Biochemist: An arginine on one of the target's helices meets both chains of our antibody Fv. The target is a two-component transcriptional regulator from Bacteroidota, or perhaps one domain of it.

Target sequence: MQRKATDTVADSKQFEFKIGRFDLNSKLRFLKLDGGEPSKLSPKENELLRLLALHENDLMPRELALTKIWRDDNYFTSRSMDVYIAKLRKYLKPDPNVEILNIHGEGFRLVINNK

Starting Fv: VH: QVQLVQSGAEVKKPGASVKVSCKASGYTFTYYDHSWVRQAPGQGLEWMGVITINGEKVYAQKLQGRVTMTTDTSTSTAYMELRSLRSDDTAVYYCARILETWMDVWGQGTTVTVSS VL: DIQMTQSPSSLSASVGDRVTITCRASEDVSIMVSWYQQKPGKAPKLLIYAADILETGVPSRFSGSGSGTDFTLTISSLQPEDFATYYCQQFKTYDTFGQGTKLEIK

Computed backbone of the complex, before any changes:
């Protein structure tokens, strides 16, 4: 299954993002809540959150993330990605308007409900 | 409520096959991968493999060629068949639901005894 | 195969004790480790996933830590219901479990 429309988004030069109450600086791997003290993300946490933010409210295809970040697309790299999704959900929990949805069999969607 | 209910205990002779069923309820079966783990008497846990929502099957290398994992989505049931049974295949066999990557819900276990 | 070696193999402790169980992987498994509790005659129960995230409904006295090759499960104040066998599991590739740590009443 291929998502060619999202390959161009993955090549973006955007490295700073507003994610609800969070600010991501993906060059420094810093995540701040409400302008507070930054938390340092691991390399894979950072790359994955950046890719989700680039696809904000749209599908981030599983294959794209695995190819770009893990350099290999197989069952076990897919499980590794799901571990990092769990870590990101934990980090983002303080803002209930921010969710990472599992789109079963396809990938993930970072949803920001600022209403 | 989420649960996995497995088929009953089996006694087999060496060289036979066994097929254990695992019926899911309380969740959308096709949203989760299902894994099988066995435990020989007095021993630890041994992963056997997984069948994914897309039908991909990944088996433990030492069981490759002897194990088949299948699902029936119309009955929300996972199956594990182990062939060419040996006495060291005597174990309790568990099915488990994979929530993304970890086994969050387990069946009650199925005892398979292989003896001559 | 990635081997997971648990220490200790068994442990005697009293209610209220702080208990630490370690698990060493034969190669780097990043944070792809889970911890399970198993009581006699019962299926395993997930405690910790992604090395340090507590499963829903698991008491906060349980915690996990580690990355790479060295992982730790800690019970901060042992309770009577915590006497069980504990397993670590790597799931980076071709899942393997540690041999188990039996936690017994002293």

Structural biologist: That is Arg79. Numbering is sequential along each chain; HC and LC mark the antibody's heavy and light chains, and unmarked residues are the target's. Every structure here, and every gain, loss or tie, is a computational estimate, not a measurement. Each mutant is compared with the template, the best design so far.

Biochemist: Is HC V58L/LC M32A an upgrade over the starting template?

Structural biologist: No, it's a predicted sideways move. HC Leu58 covers Tyr75 and Phe76 as valine does. LC Ala32 loses methionine's contact with Ser80 and Val83, which apparently matters little here.

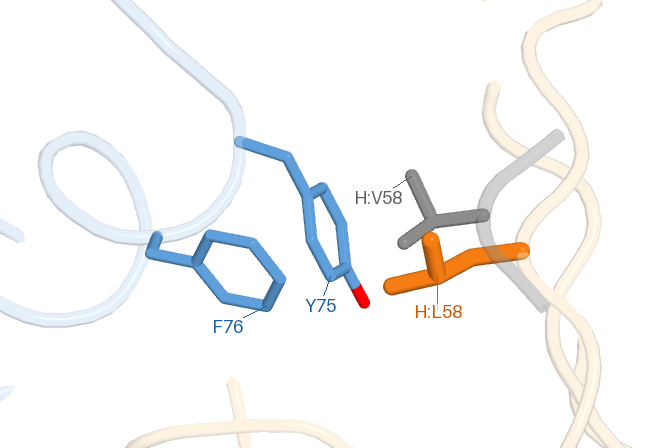
HC V58L beside Tyr75 and Phe76, with the old side chain gray, the new one orange and target residues blue. Only one of the repeated predictions is pictured each time, with dashes for its possible hydrogen bonds; the text follows the consensus of the predictions, so the two can differ.

Biochemist: True or false: HC T52V/HC V58I would boost affinity.

Structural biologist: False; predicted affinity stays level. HC Val52 meets Tyr75 without threonine's hydroxyl, and HC Ile58 still touches Tyr75 and Phe76. These rings seem to accept various modest aliphatic neighbors.

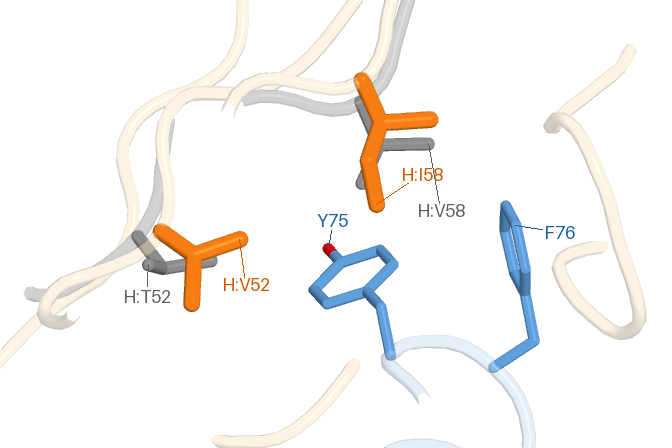
HC T52V/HC V58I with Tyr75 and Phe76.

Biochemist: Does HC W102L/LC Y49F raise, lower or preserve binding?

Structural biologist: It preserves it, by prediction. HC Leu102 gives up tryptophan's contact with Val83 and Ala86, while LC Phe49 stays against Ala86. Hydrogen bonds to Arg79 and Tyr84 also go, so the contacts don't explain the tie.

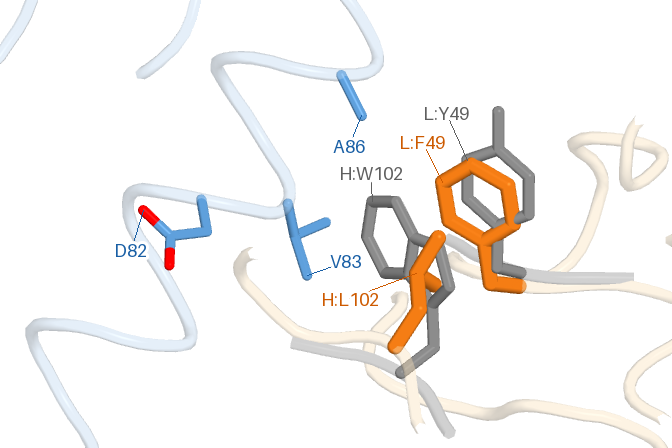
HC W102L/LC Y49F near Asp82, Val83 and Ala86.

Biochemist: Would LC M32Q/LC T93G make the binder better?

Structural biologist: Probably, yes, and it becomes the template. LC Gln32 keeps methionine's place against Ser80 and Val83. LC Gly93 only grazes Phe76, where threonine rests against it, and HC Glu100 gains Phe108. Glycine's small size or flexibility may help the loop settle, though neither mutation is isolated.

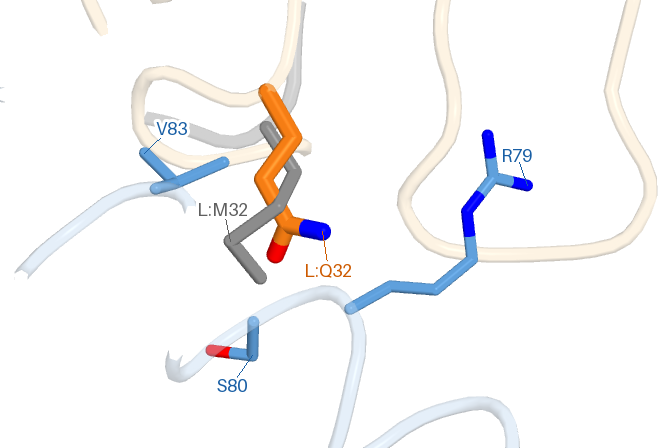
LC M32Q with Arg79, Ser80 and Val83.

Biochemist: Is LC S30M/LC D52L an upgrade?

Structural biologist: No, it's a predicted downgrade. LC Asp52 forms salt bridges with Lys87 and Lys90, whereas leucine merely leans on Lys90. LC Met30, like serine, hardly reaches the target, so the lost charge pairing is the likelier cause.

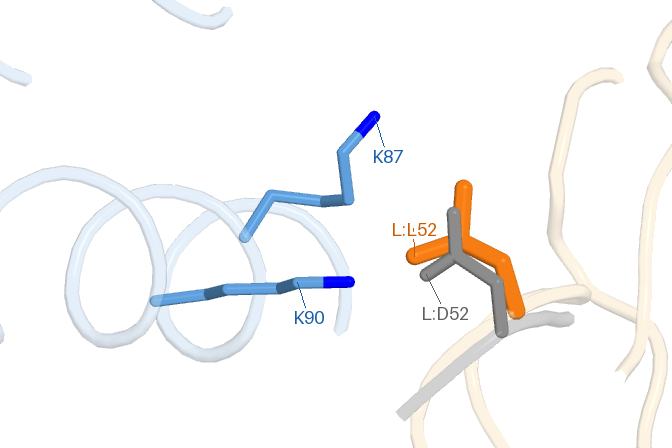
LC D52L beside Lys87 and Lys90.

Biochemist: True or false: HC I98L/HC T101S would boost affinity.

Structural biologist: True, predicted affinity goes up, and both mutations join the template. HC Thr101 hydrogen-bonds to Arg79; the smaller serine bonds to Asp82 instead. HC Leu98 now skims Arg79, HC Trp102 gains Asp82, and LC Ala50 gains Val83. The pair may seat the loop more snugly, despite bringing HC Glu100 near the like-charged Asp82.

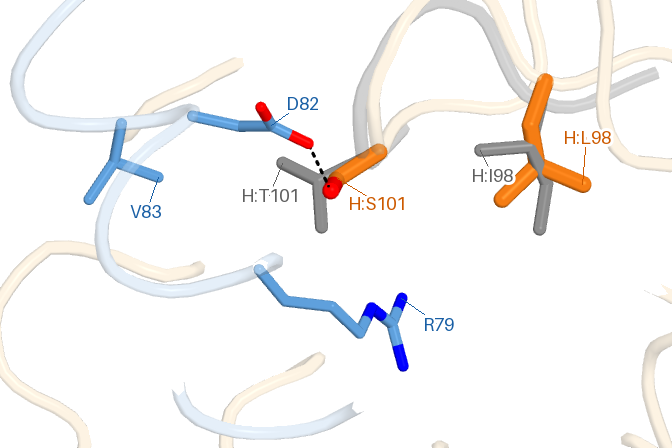
HC I98L/HC T101S with Arg79, Asp82 and Val83.

Biochemist: Does LC F91S/LC G93V raise, lower or preserve binding?

Structural biologist: It lowers it in the model. LC Phe91 lies against Arg79 and Val83, which serine scarcely reaches. LC Val93 adds bulk with little contact to show for it. Lost aromatic packing, lost glycine flexibility or both could be responsible.

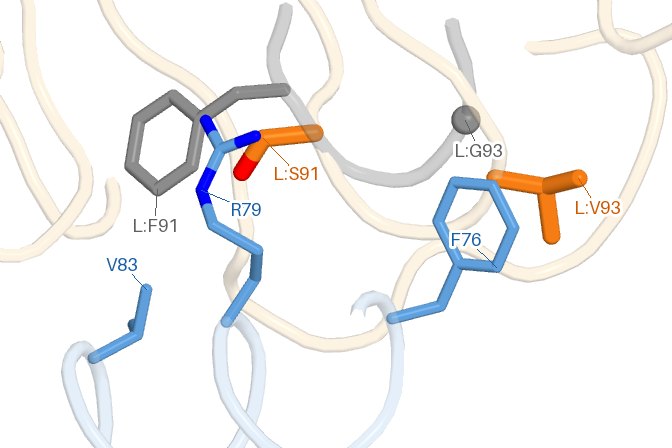
LC F91S/LC G93V near Phe76, Arg79 and Val83.

Biochemist: Would HC E56K/LC K92Y improve the binder?

Structural biologist: Probably not; it looks unchanged. HC Lys56 loses glutamate's faint touch on Tyr75, and LC Tyr92, like lysine, only brushes Phe76. Both sit at the rim, where even charge changes seem tolerated.

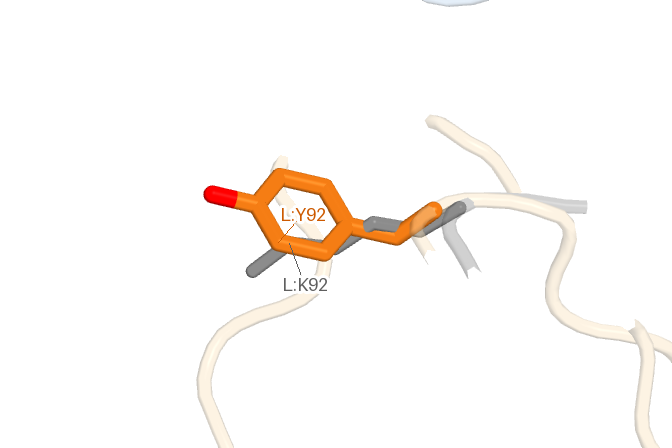
LC K92Y, with no target residue close enough to draw.

Biochemist: Is HC V58Q/LC G93S an upgrade?

Structural biologist: No, the prediction is a downgrade. HC Gln58 still meets Tyr75, but offers a polar amide where aliphatic groups have served. LC Ser93 loses glycine's light contact with Arg79. Either could cost, although threonine, valine and serine at LC 93 all appear in designs that trail their glycine counterparts.

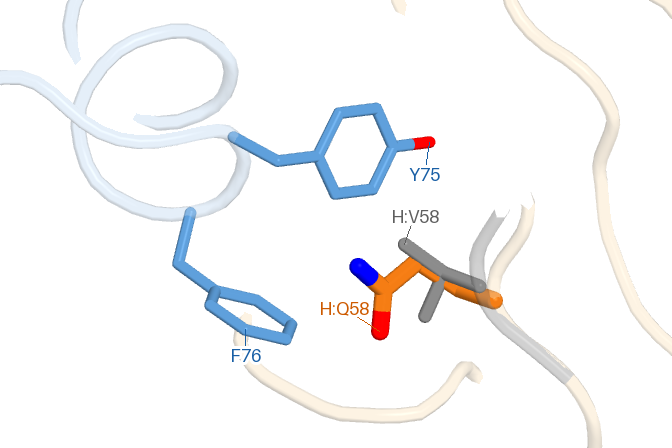
HC V58Q beside Tyr75 and Phe76.

Biochemist: True or false: LC Q32M/LC K92R would boost affinity.

Structural biologist: False; computed affinity holds level. LC Met32 keeps Ser80 and Val83 and adds Arg79, while LC Arg92 stays marginal to Phe76. Since restoring methionine costs nothing apparent, the earlier gain may owe more to LC Gly93.

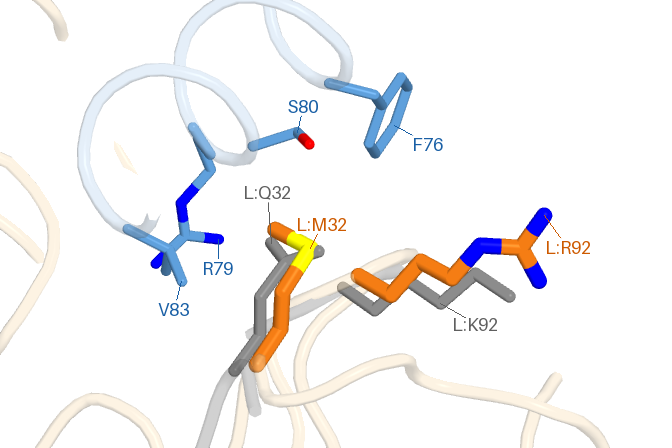
LC Q32M/LC K92R with Phe76, Arg79, Ser80 and Val83.

Biochemist: Does HC V50Y/HC E100Y raise, lower or preserve binding?

Structural biologist: It lowers predicted binding sharply. HC Glu100 makes a salt bridge with Arg89 and a hydrogen bond with Asn102; tyrosine hydrogen-bonds to Arg89 but cannot pair with its charge. HC Tyr50 keeps valine's contact with Tyr75, while HC Thr52 loses its own, so crowding may contribute too.

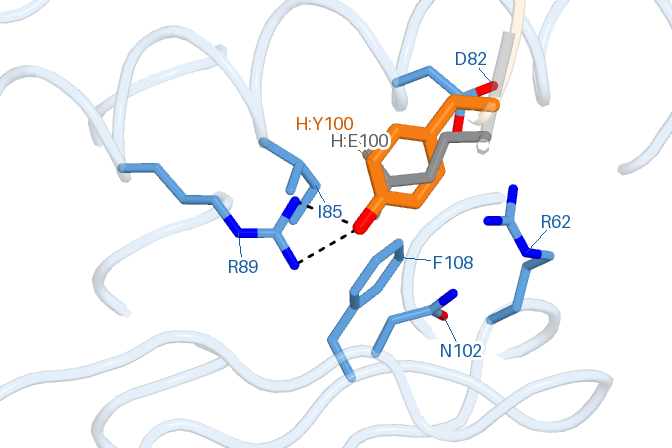
HC E100Y among Arg62, Asp82, Ile85, Arg89, Asn102 and Phe108.

Biochemist: Would HC S101R/LC D52E make the binder better?

Structural biologist: Probably not; it looks far worse. HC Arg101 turns serine's hydrogen bond with Asp82 into a salt bridge, but sets a bulky positive group beside Arg79. LC Glu52 pairs with Lys87 and loses Lys90. A new salt bridge apparently cannot offset the surrounding disruption.

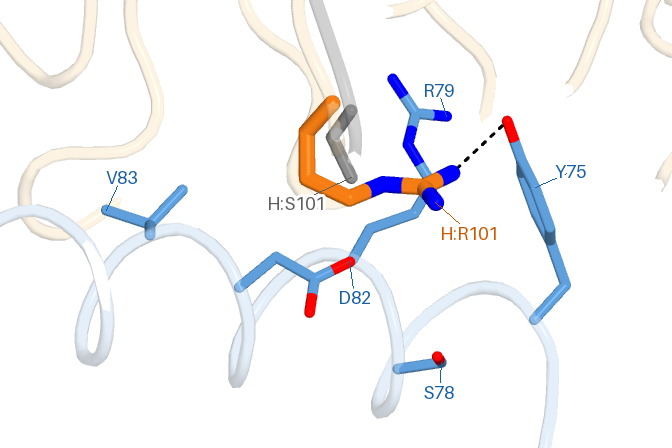
HC S101R with Tyr75, Ser78, Arg79, Asp82 and Val83.

Biochemist: Is HC S101N/LC F91W an upgrade?

Structural biologist: No, it's a large predicted downgrade. The complex can't be modelled reliably, so the new contacts are unknown. Both side chains grow where the template already meets Arg79, Asp82 and Val83, making crowding a plausible guess.

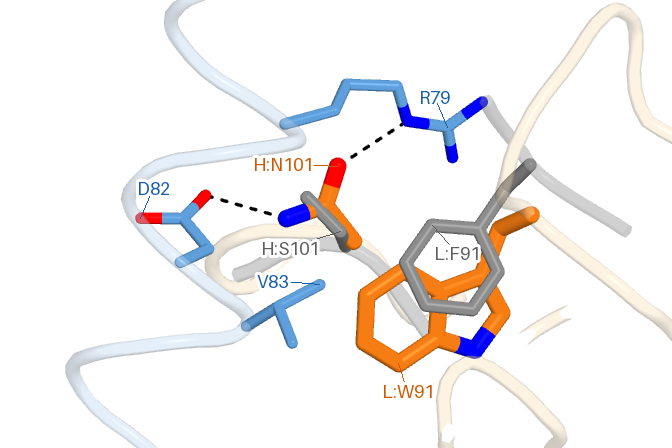
HC S101N/LC F91W near Arg79, Asp82 and Val83.

Biochemist: True or false: LC I53L/LC F91H would boost affinity.

Structural biologist: False; predicted affinity falls steeply. LC Leu53 retains isoleucine's contacts with Ala86, Lys87 and Lys90. LC His91 hydrogen-bonds to Arg79 but gives up phenylalanine's packing against Arg79 and Val83. That nonpolar cover seems the more important loss.

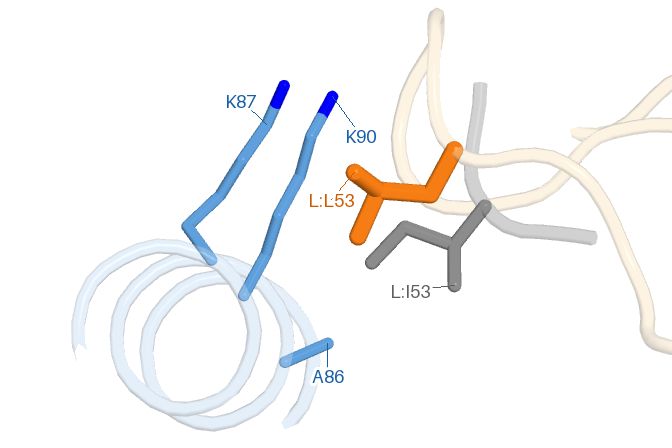
LC I53L beside Ala86, Lys87 and Lys90.

Biochemist: Does HC S101Y/LC D95Y raise, lower or preserve binding?

Structural biologist: It lowers it greatly, by prediction, and no dependable binding geometry emerges. Large rings replace the serine bonded to Asp82 and the aspartate paired with Arg79, so excess bulk and lost charge are both suspects.

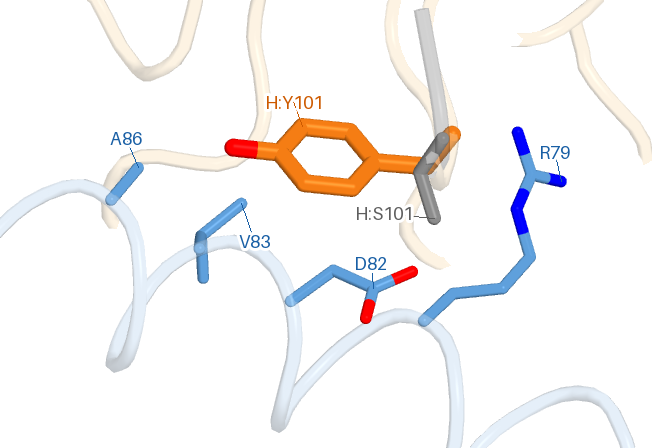
HC S101Y, laid onto the template's pose, with Arg79, Asp82, Val83 and Ala86.

Biochemist: Would HC S101P/LC D95P improve the binder?

Structural biologist: Probably not; it looks much worse. HC Pro101 touches Arg79 and Val83 but has no hydroxyl for Asp82, and LC Pro95 loses the Arg79 salt bridge. HC Asp33 picks up that arginine, yet hydrogen bonds to Asn102 and His104 disappear. The rigid prolines may distort both loops.

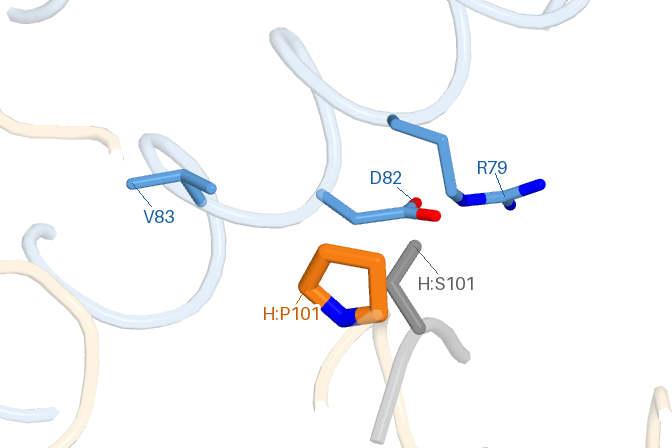
HC S101P with Arg79, Asp82 and Val83.

Biochemist: Is HC I53L/LC I31Q an upgrade?

Structural biologist: Yes, it's a predicted upgrade and the new template. HC Leu53 settles against the loop residues His104 and Gly105, which isoleucine only grazes. LC Gln31 keeps Lys87 and lets go of Val83. Backbone hydrogen bonds appear from LC Ala50 to Lys87 and LC Gly93 to Arg79, suggesting a closer fit that belongs to the pair.

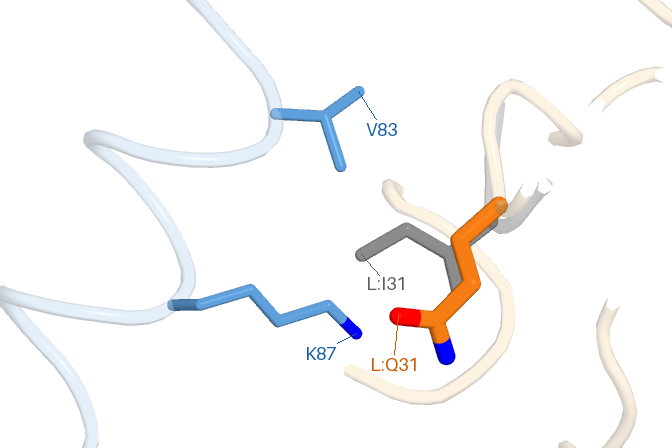
LC I31Q beside Val83 and Lys87.

Biochemist: True or false: HC T52Y/LC D95Q would boost affinity.

Structural biologist: False; predicted affinity drops a long way. Neutral LC Gln95 loses the Arg79 salt bridge, and LC Gly93's bond to that arginine goes too. HC Tyr52 still touches Tyr75, but HC Val50 no longer does. Every mutant lacking LC Asp95 fares badly, though each carries another mutation.

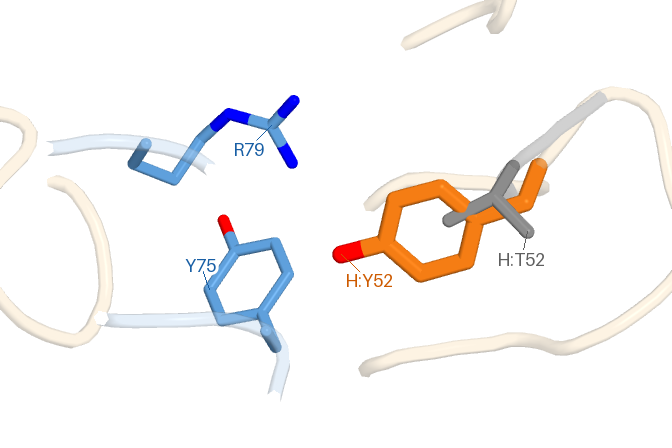
HC T52Y with Tyr75 and Arg79.

Biochemist: Which design comes out best overall?

Structural biologist: The one carrying HC I53L/HC I98L/HC T101S/LC I31Q/LC M32Q/LC T93G. It is predicted to bind far better than the start, with a confidently modelled interface.

Final Fv: VH: QVQLVQSGAEVKKPGASVKVSCKASGYTFTYYDHSWVRQAPGQGLEWMGVITLNGEKVYAQKLQGRVTMTTDTSTSTAYMELRSLRSDDTAVYYCARLLESWMDVWGQGTTVTVSS VL: DIQMTQSPSSLSASVGDRVTITCRASEDVSQQVSWYQQKPGKAPKLLIYAADILETGVPSRFSGSGSGTDFTLTISSLQPEDFATYYCQQFKGYDTFGQGTKLEIK

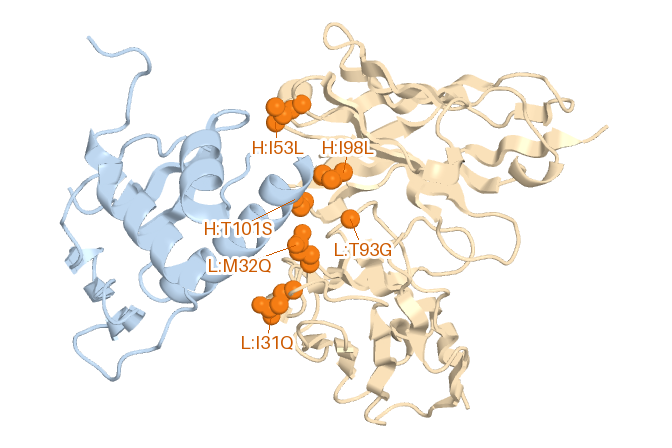
The whole final complex, with the target pale blue, the binder pale orange and side chains that differ from the start as orange spheres.

Biochemist: So what does this target want from a binder?

Structural biologist: The predictions favor acidic partners for its basic residues: LC Asp95 for Arg79, HC Glu100 for Arg89, and LC Asp52 for Lys87 and Lys90. Between them, they favor LC Phe91 over Arg79 and Val83, a small hydroxyl at HC 101 for Asp82, and glycine at LC 93. Modest side chains at HC 50, 52 and 58 suit Tyr75, and HC Leu53 suits the His104 loop. HC 56, LC 32 and LC 92 look tolerant.

With mutations always paired, single-position preferences remain inferences. Still, the predictions argue against removing those acids, replacing LC Phe91, putting bulk or proline at HC 101, or setting large rings at HC 50 and 52.